Biochemist: The target is a DUF3310 domain-containing protein from Jeotgalibaca porci: MALVENDMINQPLHYVGEQGLEVEVVLQNFIPRYEDPYVGHRIASAIEYLLRSPLKNGQQDIEKARKNLDQALVYMEAIE

The starting design is a 69-residue minibinder: SMLEREFRRLLAEILAKLIYVQENGGGGISEREAMRILREARALLPELYRVNEEYDREEDRRERRERNQ

This is the structural model for those sequences.
């Protein structure tokens, strides 16, 4: 199933912690606001992977989010 | 379930940090502060991973019990 697929009862993203964010709303608001476009892209990608991560079998998406954050941090450290 | 609640709480905390940096980086907070917050979010990912793994194990065990009955 895609992120949130239907108007059934299930919009799991509405139950993501206290924020209750939907993936589409987050994506529409995050392209890209960080002044450095590379860092902004890495952060947005990490957010996307985490928001679409299924509760069951979500390890791949969590790992992809981690890799994107590492890429952002390595870059930021290099230009410091 | 307790694991589901814990997963969602960790996820929300990580996302809140990432969103904050995205909205304020380069203008509202210093580069040093942005890096600190990103490192904090990054440090929580291993725990999110472990909670997800534990959730999967419990669900697999439950499914096996239901199949055997």
């Amino acid at each position: 199933m895609a992120l949130v697929e239907n108007d059934m009862i299930n919009q799991p993203l509405h139950y993501v912690g206290e924020q209750g964010l939907e993936v589409e709303v987050v994506l529409q608001n995050f392209i890209p606001r960080y002044e450095d476009p590379y860092v902004g892209h890495r952060i947005a990608s990490a957010i996307e992977y985490l928001l679409r991560s299924p509760l069951k079998n979500g390890q791949q998406d969590i790992e992809k989010a981690r890799k994107n954050l590492d890429q952002a941090l390595v870059y930021m450290e290099a230009i410091e | 379930s307790m694991l589901e609640r814990e997963f969602r709480r960790l996820l929300a905390e990580i996302l809140a940090k990432l969103i904050y940096v995205q909205e304020n980086g380069g203008g509202g907070i210093s580069e040093r502060e942005a890096m600190r917050i990103l490192r904090e979010a990054r440090a929580l990912l291993p725990e999110l991973y472990r909670v997800n793994e534990e959730y999967d194990r419990e669900e697999d065990r439950r499914e096996r019990r239901e199949r055997n009955q």

Where does it sit?

Structural biologist: Its two helices cover a largely helical site, including the target's nonpolar Ile43, Ile47, Leu50 and Leu73, and reach the target loop around Leu55 and Lys56. All structures and outcomes here are computed estimates, not measurements.

Biochemist: Call the best design so far the parent. Imagine a candidate with Arg42→Val and Tyr55→Val. How would its affinity compare?

Structural biologist: Arg42 forms a salt bridge with target Asp70 and touches Leu73 and the like-charged Arg66; Tyr55 rests against target Leu55 and Lys56. Predicted affinity is far lower. The binder shifts, Val42 meets target Leu69, and Val55 has no steady partner. Valine may be too short at either position.

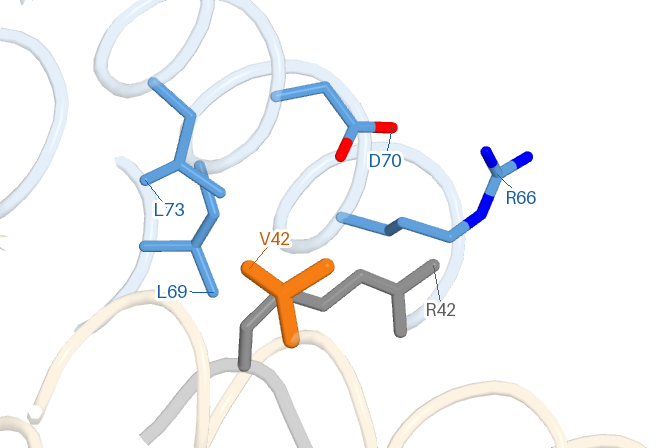
Arg42→Val, with the old side chain gray, the new one orange, and target Arg66, Leu69, Asp70 and Leu73 blue. Each close-up shows one of several predicted models, with close polar atoms joined by dashes; the discussion ignores those that don't recur across predictions.

Biochemist: Does Leu48→Tyr with Tyr55→Asn improve binding?

Structural biologist: Leu48 touches target Ile62, and Tyr55 the target's Leu55 and Lys56. No, predicted binding is much worse. No reliable placement emerges, so crowding at 48 and lost packing at 55 are only guesses.

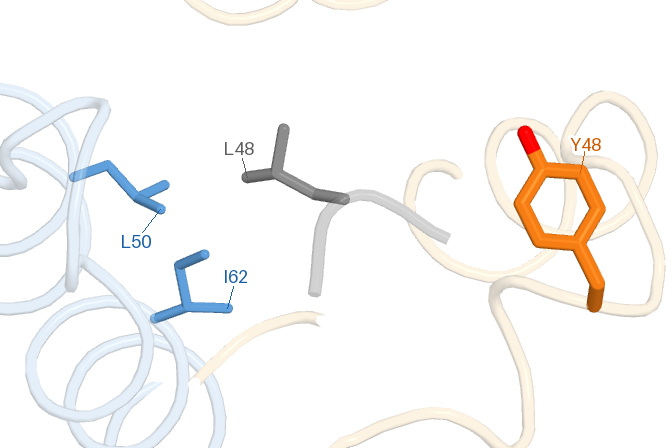
Leu48→Tyr overlaid on the parent's pose, with target Leu50 and Ile62.

Biochemist: Would Ile14→Glu with Asn52→Met improve, impair or maintain binding?

Structural biologist: Ile14 grazes target Leu50, while Asn52 hydrogen-bonds to target Gln59 and the backbone of Leu55 and Gly58. The pair is expected to impair binding severely. The pose becomes uncertain; charge beside a nonpolar patch or lost hydrogen bonds could be responsible.

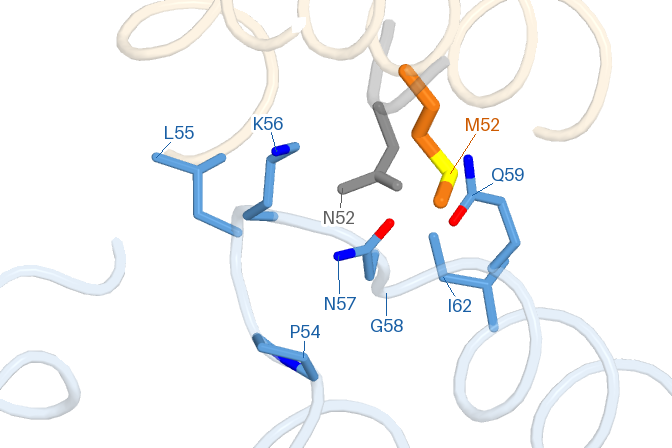
Asn52→Met overlaid on the parent's pose, with target Leu55, Gly58, Gln59 and Ile62.

Biochemist: How does Gln22→Leu affect the favorability of binding?

Structural biologist: Gln22 touches target Phe30 and Ile43 and hydrogen-bonds to the Gly40 backbone. Computed favorability goes up, making this the parent. Leucine gives up the hydrogen bond but packs against all three residues, suggesting that this patch prefers a nonpolar partner.

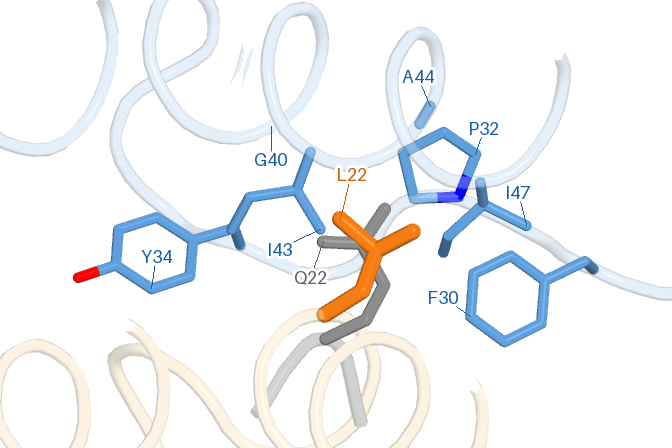
Gln22→Leu with target Phe30, Gly40 and Ile43.

Biochemist: Should I worry about Glu23→Gln?

Structural biologist: Glu23 lies against target Phe30. No, predicted binding hardly changes, and the parent stays. Glutamine keeps that contact, so the charge seems dispensable.

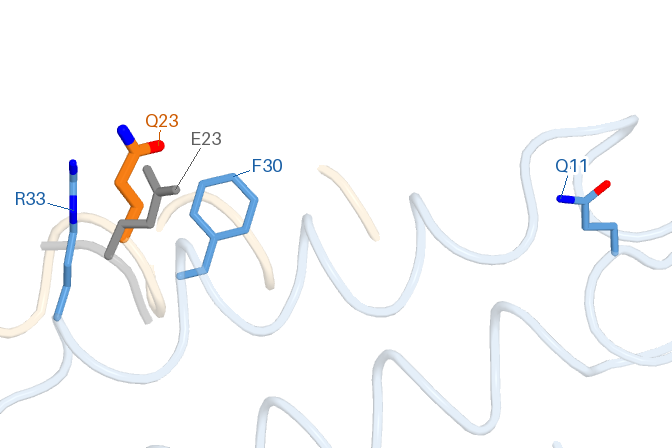
Glu23→Gln with target Gln11, Phe30 and Arg33.

Biochemist: Suppose we take Tyr55→Met and Asp56→Glu. How does affinity compare?

Structural biologist: Tyr55 covers target Leu55 and Lys56; Asp56 touches target Lys56 and hydrogen-bonds to Gln59 and the Asn57 backbone. Modelled affinity is comparable, so neither is kept. Met55 has no stable contact, while Glu56 retains the Gln59 bond. Binder Phe7 moves from target Leu55 to Pro54. Apparently the tyrosine is not essential.

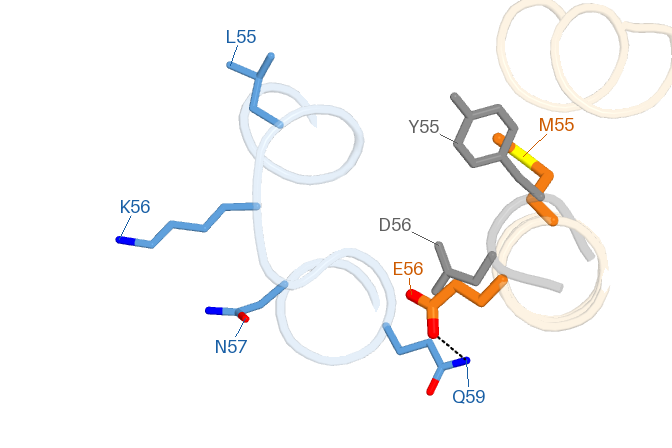
Tyr55→Met and Asp56→Glu with target Leu55, Lys56, Asn57 and Gln59.

Biochemist: Do Glu4→His and Leu22→Val make it bind better?

Structural biologist: Glu4 touches target Leu55, and Leu22 the target's Phe30, Gly40 and Ile43. No, it is predicted to bind far worse. His4 still meets Leu55, while Val22 exchanges target Gly40 for Leu27. The shorter, beta-branched valine may fit poorly, but these modest contact changes don't explain so large a loss.

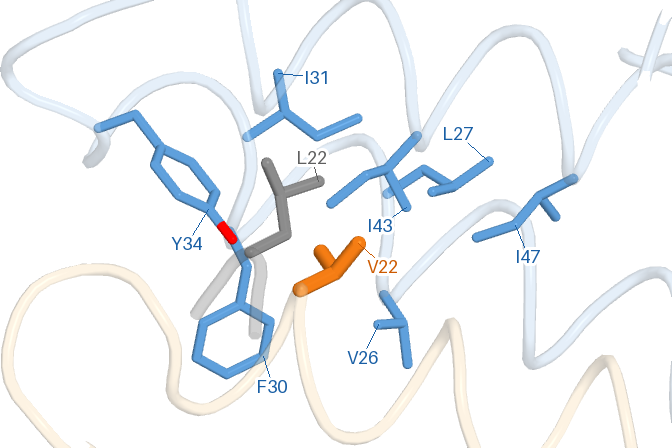
Leu22→Val with target Leu27, Phe30 and Ile43.

Biochemist: What is your estimate for Arg39→Gln?

Structural biologist: Arg39 lies along target Leu73 and forms a salt bridge with Glu77. The replacement is expected to maintain binding and is not adopted. Gln39 keeps the Leu73 contact, and a new salt bridge from binder Arg32 to target Glu80 may offset the lost one.

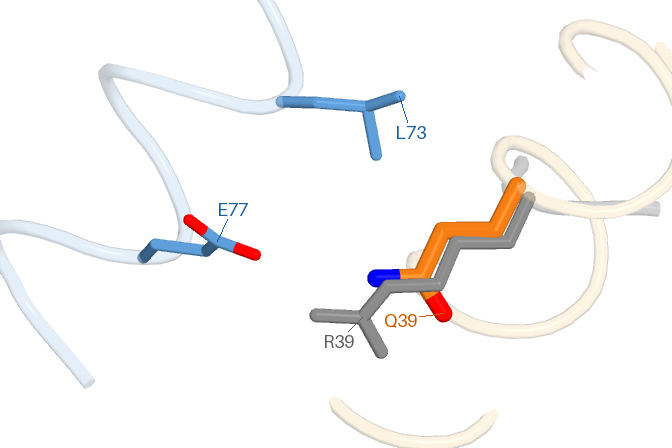
Arg39→Gln with target Leu73 and Glu77.

Biochemist: What do Glu31→Tyr and Leu45→Tyr do to the favorability of binding?

Structural biologist: Glu31 only brushes target Met76 and Ile79; Leu45 sits against target Arg66. Computed favorability drops sharply. The binder repositions, neither tyrosine finds a steady partner, and binder Leu22 loses target Ile43. Perhaps a ring at 45 is too bulky, though the two effects can't be separated.

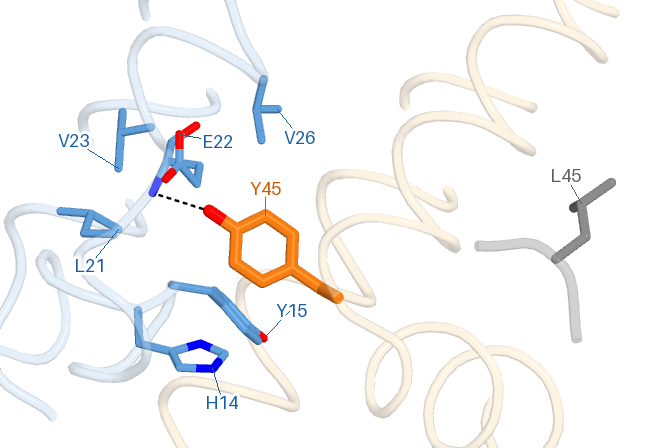
Leu45→Tyr, with the parent overlaid on the new pose, near target His14, Tyr15, Leu21 and Val23.

Biochemist: Is there any risk in Leu10→Ile with Tyr49→Leu?

Structural biologist: Leu10 has no regular target contact, while Tyr49 meets target Gln59 and Ile62. No, predicted binding is about the same, and the parent stands. Ile10 also lacks a partner and Leu49 keeps both contacts, so the aromatic ring appears unnecessary.

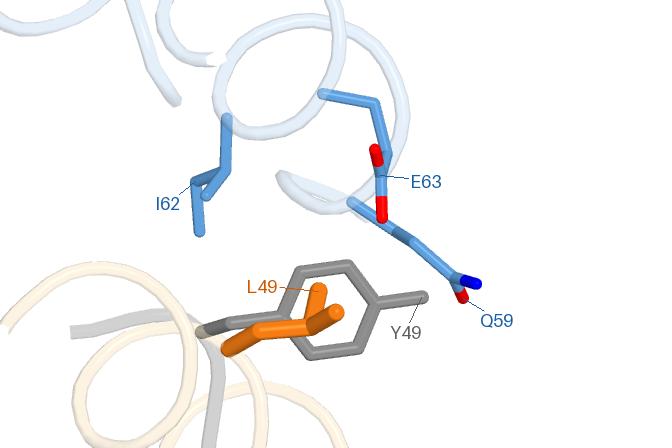
Tyr49→Leu with target Gln59, Ile62 and Glu63.

Biochemist: Picture a candidate with Asn52→Val and Asp56→Leu. Where would its affinity fall?

Structural biologist: Both original residues hydrogen-bond to target Gln59 and the nearby backbone. Predicted affinity is roughly unchanged, so the parent stays. Val52 nestles against target Pro54, Gly58, Gln59 and Ile62, while Leu56 makes only glancing contact. Nonpolar packing may compensate for the lost bonds.

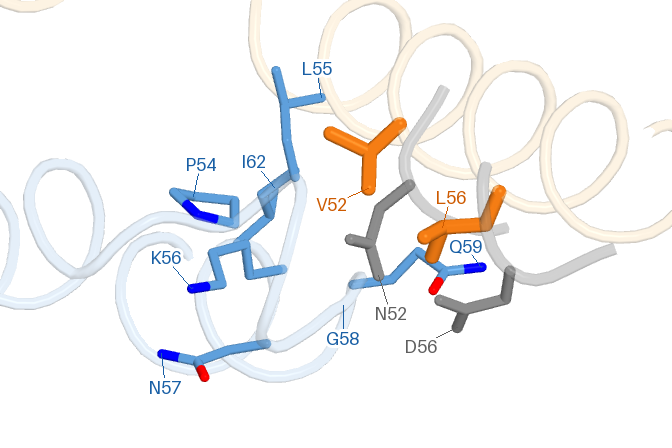
Asn52→Val and Asp56→Leu with target Pro54 through Gln59 and Ile62.

Biochemist: Does Leu18→Tyr with Glu53→Met strengthen binding?

Structural biologist: Leu18 contacts target Ile47 and Leu69, and Glu53 target Gln59. No, modelled binding is far weaker. There is no trustworthy pose to interpret, but tyrosine may be too large and polar for that hydrophobic spot. Met53 could also contribute.

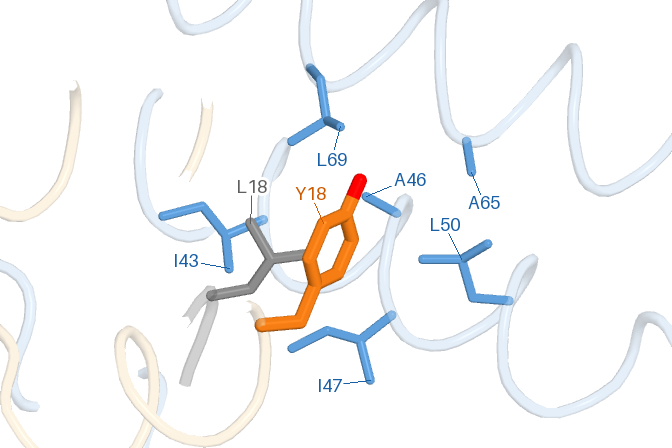
Leu18→Tyr with target Ile43, Ile47, Leu50 and Leu69.

Biochemist: Would Glu23→His with Gly25→Met help, hurt or preserve binding?

Structural biologist: Glu23 touches target Phe30; Gly25, in the binder's loop, skims target Arg33, Tyr34 and Glu35. They are expected to preserve it, and neither is retained. Met25 reaches target Val39, but His23 loses Phe30 and binder Val21 loses target Tyr34, plausibly an even trade.

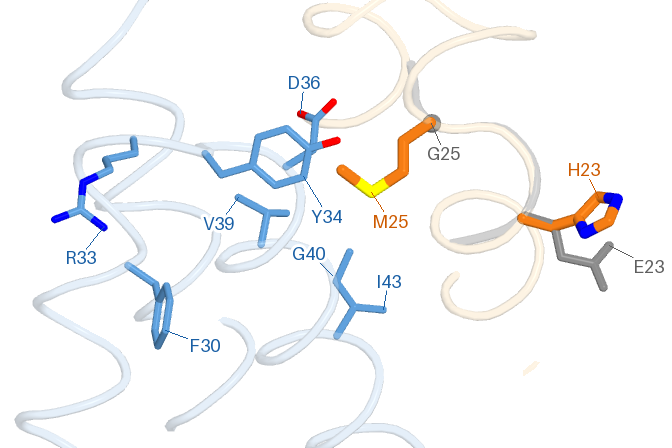
Glu23→His and Gly25→Met with target Phe30, Tyr34 and Val39.

Biochemist: How does favorability respond to Leu48→Lys and Asn52→Ser?

Structural biologist: Both original residues touch target Ile62, and Asn52 also bonds to the target backbone at Leu55, Gly58 and Gln59. Computed favorability falls steeply, with no dependable pose. Since an earlier candidate tolerates losing Asn52, I suspect the charged lysine beside Ile62.

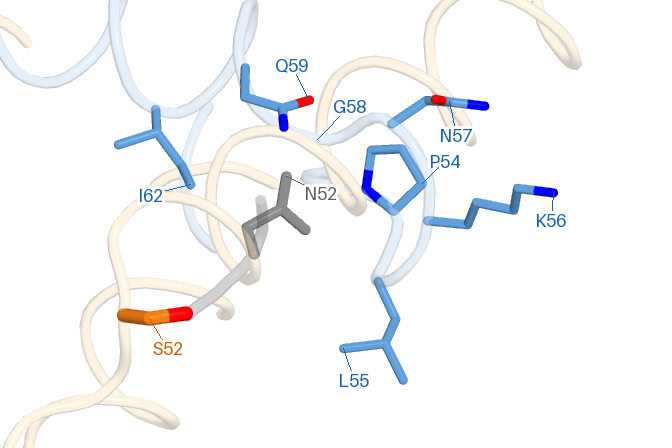
Asn52→Ser overlaid on the parent's pose, with target Leu55, Gly58, Gln59 and Ile62.

Biochemist: Should Phe7→Tyr with Asn52→Ser concern me?

Structural biologist: Phe7 leans on target Leu55, and Asn52 makes those backbone bonds. No, predicted binding improves, and this becomes the parent. Tyr7 keeps Leu55 and adds a hydrogen bond to target Ser53, while Ser52 bonds to target Gln59. Either could supply the gain. Serine's presence here further implicates Lys48 in the previous loss.

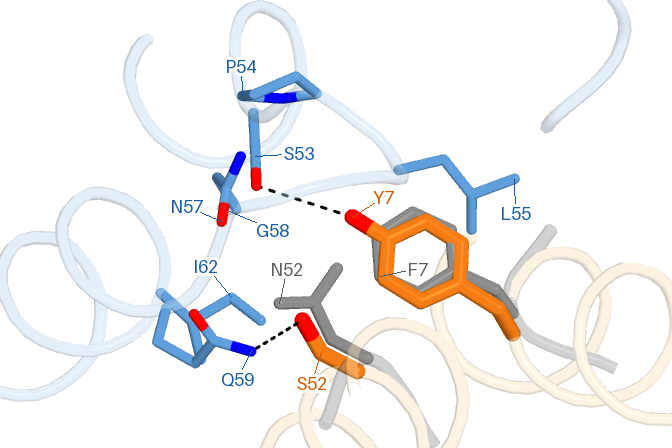
Phe7→Tyr and Asn52→Ser with target Ser53, Leu55 and Gln59.

Biochemist: Imagine adding Glu4→Gln and Leu38→Tyr. How would affinity compare?

Structural biologist: Glu4 contacts target Leu55, and Leu38 the target's Ile43, Leu73 and Met76. Predicted affinity is much lower. Both replacements keep those partners, and Tyr38 even bonds to the target's Leu69 backbone. However, the pose shifts, separating binder Ile19, Met35 and Arg39 from target Phe30, Glu77 and Leu73, respectively. The larger ring may lever its neighbors away.

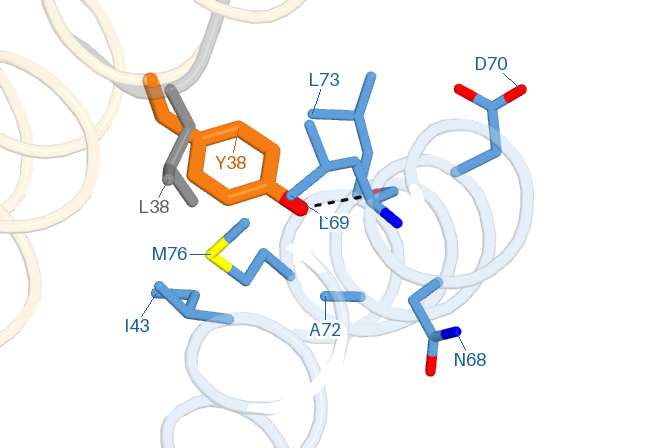
Leu38→Tyr with target Ile43, Leu69, Leu73 and Met76.

Biochemist: Which design comes out best overall?

Structural biologist: The one carrying Phe7→Tyr, Gln22→Leu and Asn52→Ser: SMLEREYRRLLAEILAKLIYVLENGGGGISEREAMRILREARALLPELYRVSEEYDREEDRRERRERNQ

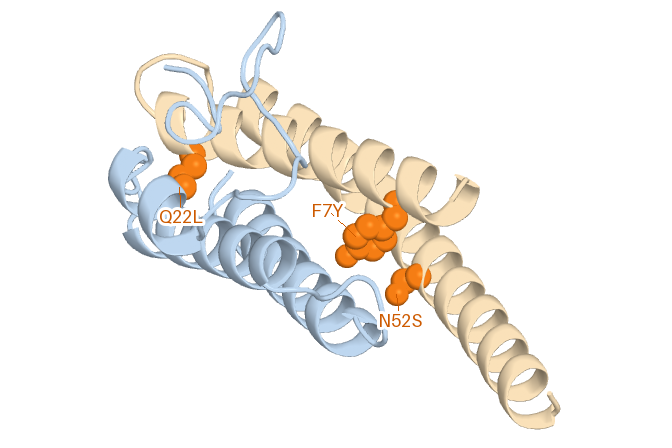
The final complex, with the target pale blue, the binder pale orange and side chains that differ from the start as orange spheres.

Biochemist: So what does this target want from a binder?

Structural biologist: The predictions favor an aliphatic core: binder leucines 11, 15, 18, 38, 45 and 48 against target Ile43, Ile47, Leu50, Ile62, Leu69 and Leu73. Leucine at 22, facing target Gly40 and Ile43, is the only gain traced to a single replacement. Tyr7 and Ser52 are favored together, hydrogen-bonding to target Ser53 and Gln59. Arg42, paired with target Asp70, looks worth keeping, whereas binder positions 23, 39, 49, 55 and 56 tolerate some change.

They argue against tyrosine at 18, 38, 45 or 48, charge at 14 or 48, and valine at 22 or 42, though each of those warnings is inferred from paired replacements.